A largely helical protein surface that mixes leucine and alanine with arginine and glutamate poses a chemical problem. A binder has to cover nonpolar patches while leaving the charged groups beside them either paired or exposed to water. Here that surface belongs to a response regulator from Pseudomonadota, possibly a single domain of it, and the binder is a nanobody.

Target sequence: MRKVLCIEDDHDTAQEIASELRRVGFVVECADDGLRGLELALAGGFDAITLDRMLAGLDGLQVITRLRAAGVQTPVLMISALTDVDDRIRGLRAGGDDYLVKPFVSEEMATRIHVLLRRHID

Starting nanobody: QVQLVESGGGLVQAGDSLRLSCAASGRDVEFVSLGWFRQAPGKERERVASIFTRVDLIDYADSVKGRFTISRDNAKRTLYLQMNTLKPEDTAVYYCAAKSRGGSEYWGQGTQVTVSS

Here is the predicted structure of the unmutated complex.
């Protein structure tokens, strides 16, 4: 059974993501801030991560940058309300594997996670 | 097994300094984070300071920034918390915690710090 880490500080958005991923067969653990999310991702055990770009404290770019610097290659779907092309490029350059803009359709988010898992090298 | 043992707590006056130590013993496992937490009577446990060892990141709670310093000595397998300019609000049981690769968490038994006016 595949496990996803959801890093999102907005409770309603976290529940939307977690509910859809659970419905399609994932085990989901949520972290409501960037430091907790970073700790869990560094400890390992996740097949994919959804990572909100805008988190209080340690934001999503800081999380992904540190994960990649530590050699953690878990696939990451960046999620953000920011629509500008430069922010999307920054997220992907920092190590995000895909980018999804809010508001999103829950089924699309889940599909993007499945695509990342199919393409990820073991 | 890994055991964490805190020491260095005590009773001090406001404005004083105190240094806490946390010695790790047992299996030599890789930690991804090390930290100090505290819990005052009737309150929830809160994070005070953390080291994320693989990413060279240190983070402090806002209430202790500039006054407390977390550090470690890998040769002694010891984590430290230097607490300067102590306030009565810092009164709590202080716990050492570590998380290993693979997700195991380890907690010490705690050491009491009491700061009188």
């Amino acid at each position: 059974m595949r496990k996803v880490l959801c890093i999102e500080d907005d409770h309603d958005t976290a529940q939307e993501i977690a509910s859809e991923l659970r419905r399609v067969g994932f085990v989901v653990e949520c972290a409501d801030d960037g430091l907790r999310g970073l700790e869990l991702a560094l400890a390992g055990g996740f097949d994919a991560i959804t990572l909100d770009r805008m988190l209080a404290g340690l934001d999503g770019l800081q999380v992904i940058t540190r994960l990649r610097a530590a050699g953690v290659q878990t696939p990451v779907l960046m999620i953000s309300a920011l629509t500008d092309v430069d922010d999307r490029i920054r997220g992907l350059r920092a190590g995000g594997d895909d980018y999804l803009v809010k508001p999103f359709v829950s089924e699309e988010m889940a599909t993007r996670i499945h695509v990342l898992l199919r393409r990820h090298i073991d | 097994q890994v055991q964490l043992v805190e020491s260095g707590g005590g009773l001090v006056q406001a404005g004083d300094s105190l240094r806490l130590s946390c010695a790790a013993s047992g299996r030599d496992v890789e930690f991804v984070s090390l930290g100090w937490f505290r819990q005052a009577p009737g309150k929830e446990r809160e994070r005070v300071a953390s080291i994320f060892t693989r990413v060279d990141l240190i983070d402090y709670a806002d209430s202790v920034k500039g006054r407390f310093t977390i550090s470690r000595d890998n040769a002694k397998r010891t984590l430290y918390l230097q607490m300067n300019t102590l306030k009565p609000e810092d009164t709590a049981v202080y716990y050492c915690a570590a998380k290993s690769r693979g997700g195991s968490e380890y907690w010490g038994q705690g050491t009491q710090v009491t700061v009188s006016s």

All structures and outcomes here are computed predictions rather than measurements. Numbering runs sequentially along each chain, without an antibody scheme. Mutations are always in the binder, and each candidate is built from and compared with the parent sequence, the best design up to that point.

## Candidate 1: Ser33Thr

Ser33, in CDR1, lies against target Glu39 and hydrogen-bonds to it. For the Ser33Thr variant, binding probably deteriorates sharply, and no reliable complex emerges. Threonine keeps the hydroxyl, so its added methyl may crowd the site or misdirect the bond.

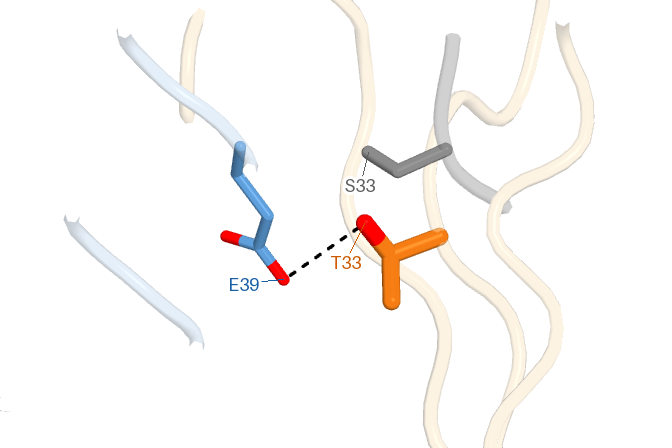
Ser33Thr beside Glu39, with the old side chain gray, the new one orange and target residues blue. Throughout, dashed lines are the polar contacts of just the one model drawn; the text goes by what most predictions agree on, which may be fewer bonds.

## Candidate 2: Val32Arg

Val32, also in CDR1, rests on target Leu42 and Ala43. Relative to the parent sequence, predicted binding of Val32Arg is far poorer, and its placement is uncertain. A long, charged side chain seems ill suited to this small nonpolar patch.

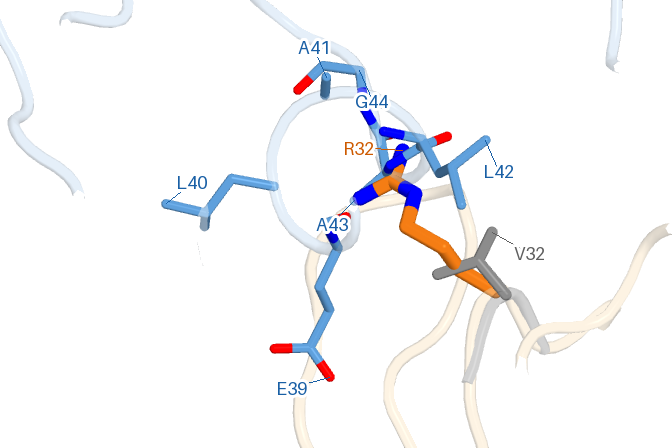
Val32Arg overlaid on the parent pose, with target residues Glu39 through Gly44.

## Candidate 3: Val55Leu

Val55, in CDR2, touches target Leu42 and Arg66. With Val55Leu, the binder is expected to engage the target much less readily. The model finds no dependable arrangement. Both residues are hydrophobic, which points to length or branching as the difficulty.

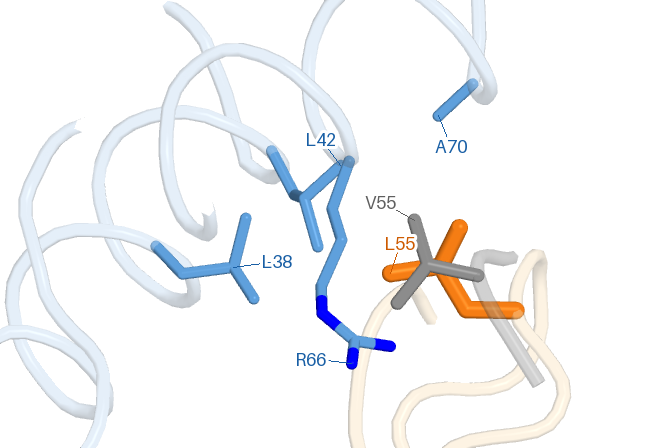
Val55Leu among target Leu38, Leu42, Arg66 and Ala70.

## Candidate 4: Phe52Pro/Val55Leu

Phe52, in CDR2, covers target Leu35 and Glu39, while Val55 meets target Leu42 and Arg66. The pair of mutations severely compromises predicted affinity and leaves the docking unresolved. Proline removes an aromatic face and constrains the backbone, but Val55Leu is damaging alone, so proline's share is unknown.

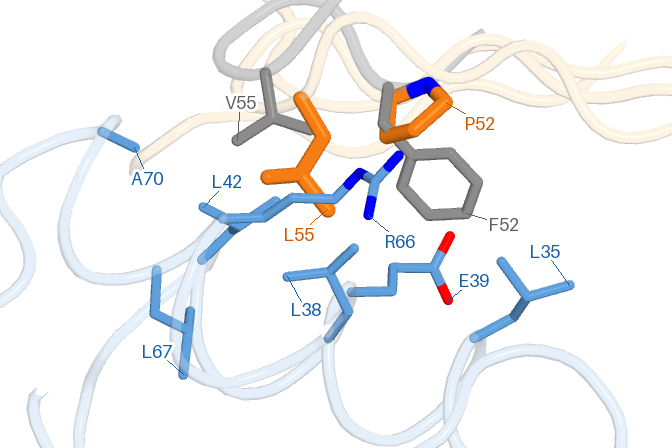
Phe52Pro/Val55Leu overlaid on the parent pose, near target Leu35, Glu39, Leu42 and Arg66.

## Candidate 5: Gly102Ala

Gly102, in CDR3, forms a backbone-to-backbone hydrogen bond with target Ala43. Once Gly102Ala is in the sequence, affinity is expected to be much lower. No trustworthy complex is found. Glycine permits close approaches and unusual backbone angles, and this bond may need either.

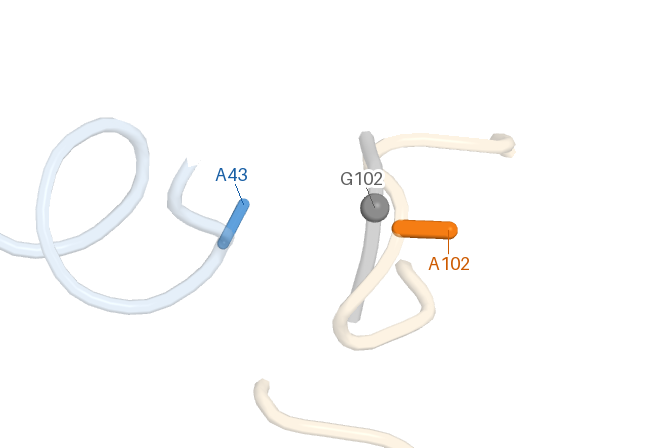
Gly102Ala next to target Ala43.

## Candidate 6: Leu57Ala

Leu57, in CDR2, leans on target Arg66. Versus the parent sequence, Leu57Ala is predicted to bind far worse, with no settled position on the target. Alanine is probably too short to supply the packing needed here.

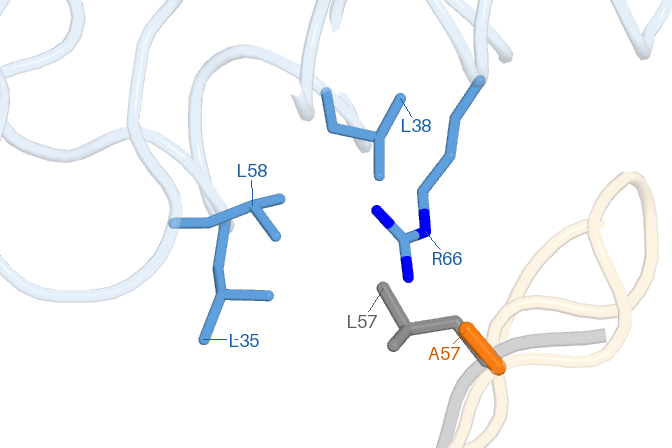
Leu57Ala overlaid on the parent pose, with target Leu35, Leu38, Leu58 and Arg66.

## Candidate 7: Leu57Phe/Arg101Leu

Leu57 contacts target Arg66, and Arg101, in CDR3, only grazes target Ala43. For this variant, binding probably improves, and it becomes the parent sequence.

Phe57 keeps the contact with target Arg66 and also reaches target Leu35, Leu38 and Leu58. Leu101 just brushes target Leu42 and Ala43, and binder Val55 gains a contact with target Ala70. A ring filling a leucine-lined hollow is a plausible explanation, although neither mutation is tested alone.

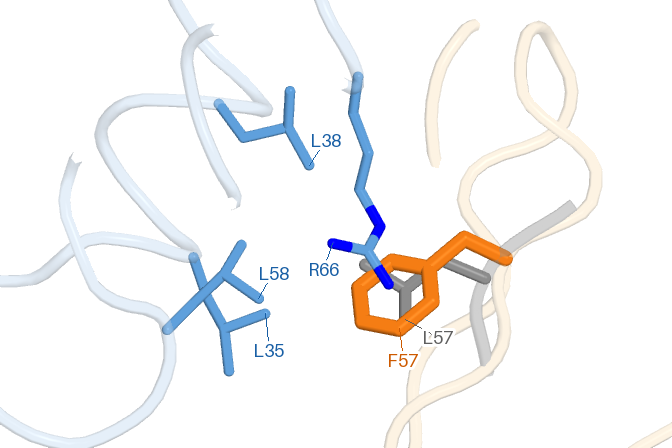
Leu57Phe among target Leu35, Leu38, Leu58 and Arg66.

## Candidate 8: Arg54Leu

Arg54, in CDR2, hydrogen-bonds to the backbone of target Leu42. Relative to the new parent sequence, computed binding of Arg54Leu falls steeply. Leu54 makes only glancing contact with target Leu42 and Ala70, and binder Phe57 loses target Leu38. Leucine's side chain cannot donate a hydrogen bond, so a polar anchor for the loop seems to be lost.

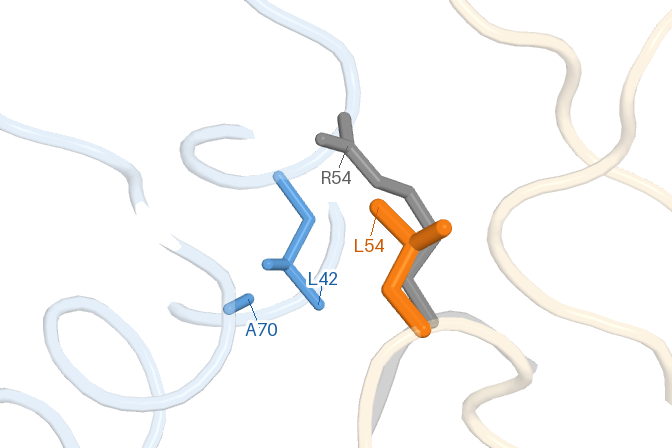
Arg54Leu near target Leu42 and Ala70.

## Candidate 9: Phe57Leu/Leu101Pro

Phe57 sits among target Leu35, Leu38, Leu58 and Arg66, while Leu101 skims target Leu42 and Ala43. Carrying Phe57Leu/Leu101Pro, the binder is predicted to bind much less readily and cannot be placed reliably. Leucine may underfill the hollow, or proline may distort CDR3 beside binder Gly102; the two effects cannot be separated.

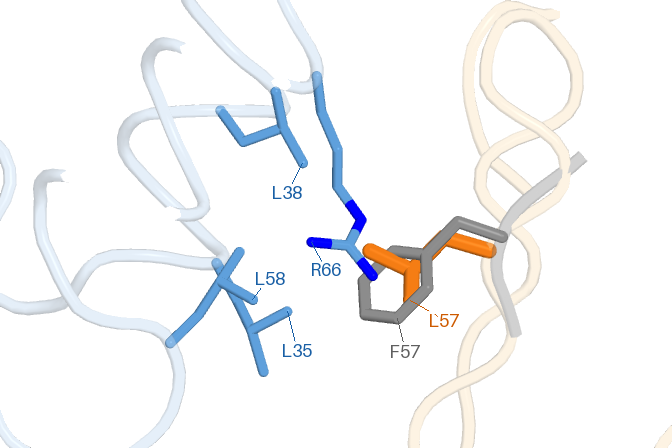
Phe57Leu with target Leu35, Leu38, Leu58 and Arg66.

## Candidate 10: Val32Ile/Ser100Gly

Val32 touches target Leu42 and Ala43, and Ser100, in CDR3, lightly brushes the latter. These mutations compromise predicted affinity. Ile32 meets target Glu39 and Ala43 but no longer Leu42, while Gly100 stays marginal. The larger residue may sit awkwardly, or glycine may loosen its loop.

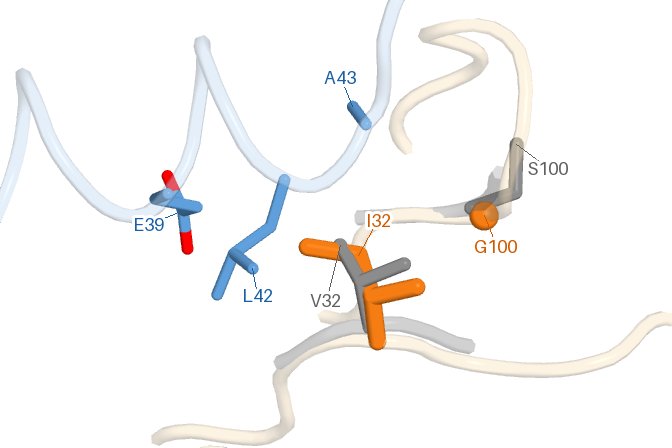
Val32Ile/Ser100Gly near target Glu39, Leu42 and Ala43.

## Candidate 11: Val32Lys

The parent sequence retains Val32 against target Leu42 and Ala43. Once Val32Lys is in place, expected affinity is far lower, and the binding mode is undefined. As with arginine, length and charge probably clash with a compact nonpolar site.

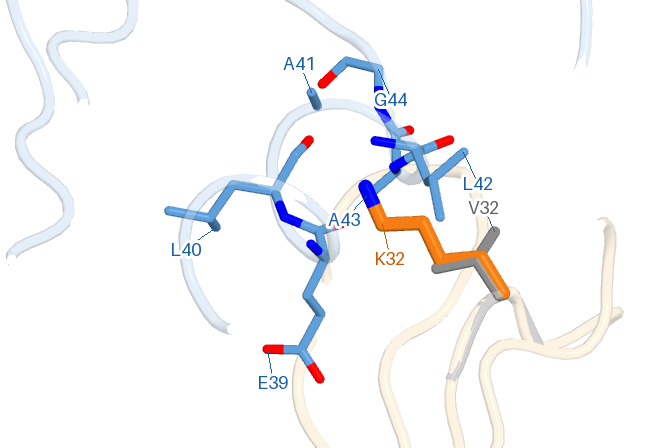
Val32Lys overlaid on the parent pose, with target residues Glu39 through Gly44.

## Candidate 12: Val32Leu

Leucine now replaces the valine resting on target Leu42 and Ala43. Versus the parent sequence, Val32Leu binds far worse in the model, without a credible docking. Hydrophobicity alone is apparently insufficient. Every replacement tried here is larger than valine, suggesting limited room.

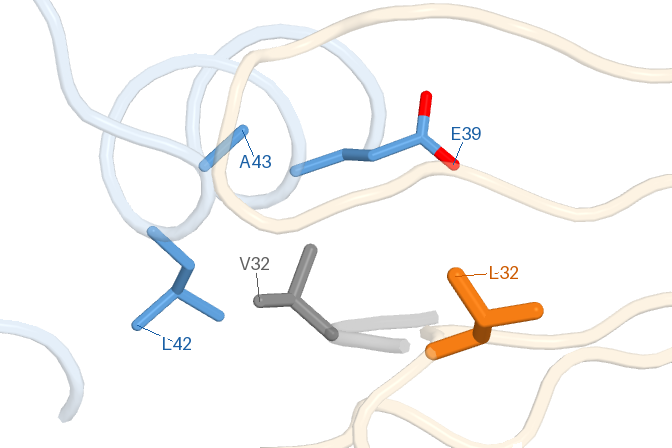
Val32Leu overlaid on the parent pose, beside target Glu39, Leu42 and Ala43.

## Candidate 13: Phe57Gln

Phe57 contacts target Leu35, Leu38, Leu58 and Arg66. For the Phe57Gln variant, binding probably deteriorates greatly, and no firm geometry results. A flexible, polar amide is likely a poor substitute for a broad ring among leucines.

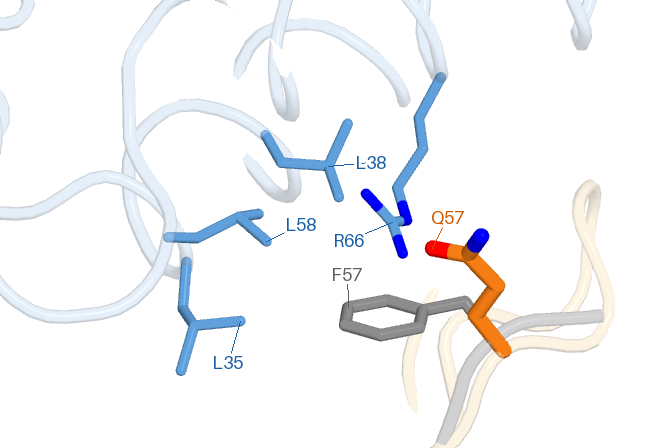
Phe57Gln overlaid on the parent pose, with target Leu35, Leu38, Leu58 and Arg66.

## Candidate 14: Phe57His/Gly102Ala

Phe57 occupies the leucine-lined hollow, and Gly102 bonds to the backbone of target Ala43. Relative to the parent sequence, modelled binding of this pair drops heavily, leaving the complex in doubt. Histidine is smaller and more polar than phenylalanine, but Gly102Ala was already harmful alone and could explain the loss.

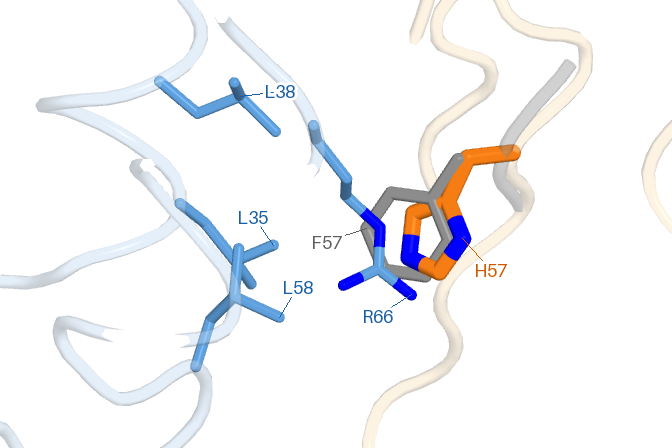
Phe57His overlaid on the parent pose, with target Leu35, Leu38, Leu58 and Arg66.

## Candidate 15: Phe52Tyr

Phe52 now lies across target Leu35, Leu38 and Glu39. With Phe52Tyr, the binder is expected to bind far less readily, and the model cannot position it with confidence. The added hydroxyl may lack room, or be buried without a hydrogen-bonding partner.

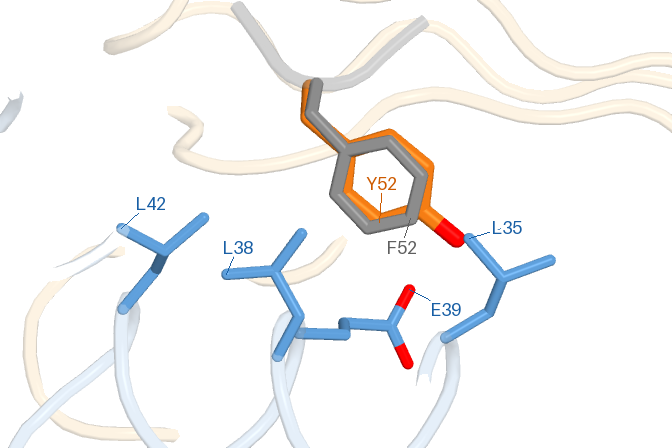
Phe52Tyr among target Leu35, Leu38, Glu39 and Leu42.

## Candidate 16: Asp59Thr

Asp59, in CDR2, sits against target Leu35. The Asp59Thr mutation boosts predicted affinity and joins the parent sequence. Thr59 touches the same leucine, so the contacts alone do not explain the gain. A neutral, methyl-bearing residue is probably cheaper to shield from water than a carboxylate.

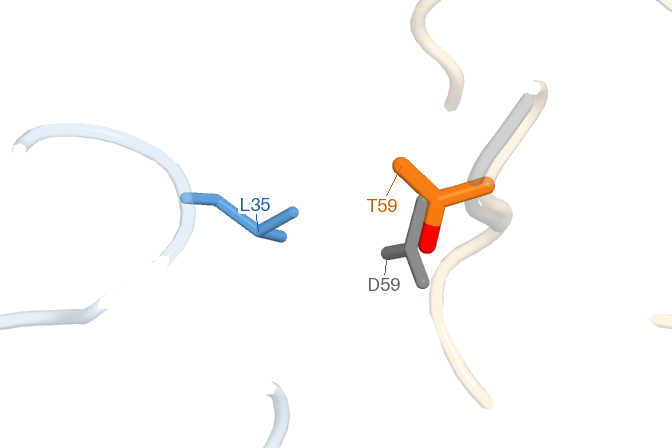
Asp59Thr beside target Leu35.

## Candidate 17: Lys99Met

Lys99, in CDR3, contacts target Glu39 and Ala43, with its positive charge close to that of target Arg36. Once Lys99Met is in the sequence, affinity is predicted to be higher, and the mutation is carried forward. Met99 keeps the contacts with target Glu39 and Ala43. Its similar reach without a charge likely preserves packing while relieving repulsion.

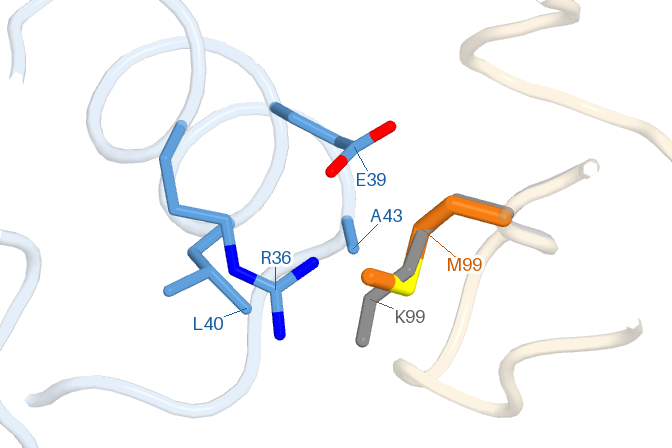
Lys99Met with target Arg36, Glu39, Leu40 and Ala43.

## Candidate 18: Ser33Phe/Ser100Gly

Ser33 hydrogen-bonds to target Glu39, and Ser100 lies at the fringe of target Ala43. Versus the parent sequence, Ser33Phe/Ser100Gly is computed to bind far worse.

Phe33 touches target Glu39 without the hydrogen bond, and Gly100 remains peripheral. Binder Arg47 gains a salt bridge to that glutamate, Val55 reaches target Ala69, and Met99 reaches target Leu40. However, binder Phe57 and Thr59 both lose target Leu35. The bulky ring may shift the whole interface, though Ser100Gly could contribute.

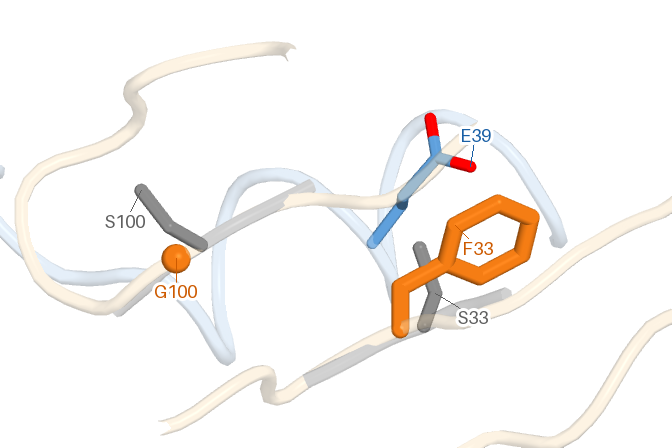
Ser33Phe/Ser100Gly with target Glu39.

## What this target wants

The best design is candidate 17, which carries Leu57Phe/Asp59Thr/Lys99Met/Arg101Leu. Its interface is modelled with confidence, and it is predicted to bind far better than the starting nanobody.

Final nanobody: QVQLVESGGGLVQAGDSLRLSCAASGRDVEFVSLGWFRQAPGKERERVASIFTRVDFITYADSVKGRFTISRDNAKRTLYLQMNTLKPEDTAVYYCAAMSLGGSEYWGQGTQVTVSS

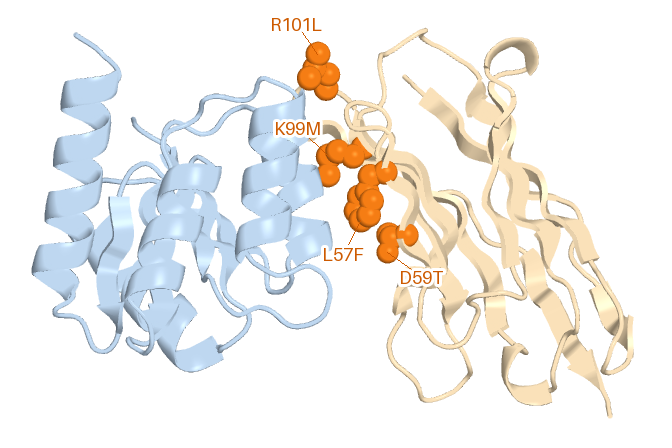
The final complex, with the target pale blue, the binder pale orange and side chains that differ from the start as orange spheres.

The predictions favor a nonpolar core from CDR2. Binder Phe52 and Phe57 cover target Leu35 and Leu38, with Phe57 extending to target Leu58 and Arg66, and neutral Thr59 adjoins target Leu35. Compact valines at binder positions 32 and 55 flank target Leu42. At position 99, uncharged methionine is preferred to lysine near target Arg36. Leu101 is peripheral, and its own contribution is unknown.

They also favor keeping the polar anchors: binder Ser33 to target Glu39, Arg54 to the backbone of target Leu42 and Ala70, and Gly102 to the backbone of target Ala43. Binder Glu105 forms a salt bridge with target Arg36 throughout the comparison of first and final designs, but is never varied.

The changes to avoid are added bulk at binder positions 32, 33, 55 and 102, a hydroxyl on the ring at 52, loss of the hydrogen-bond donor at 54, and a small or polar residue at 57. Even a single extra methyl or hydroxyl can be costly in these models.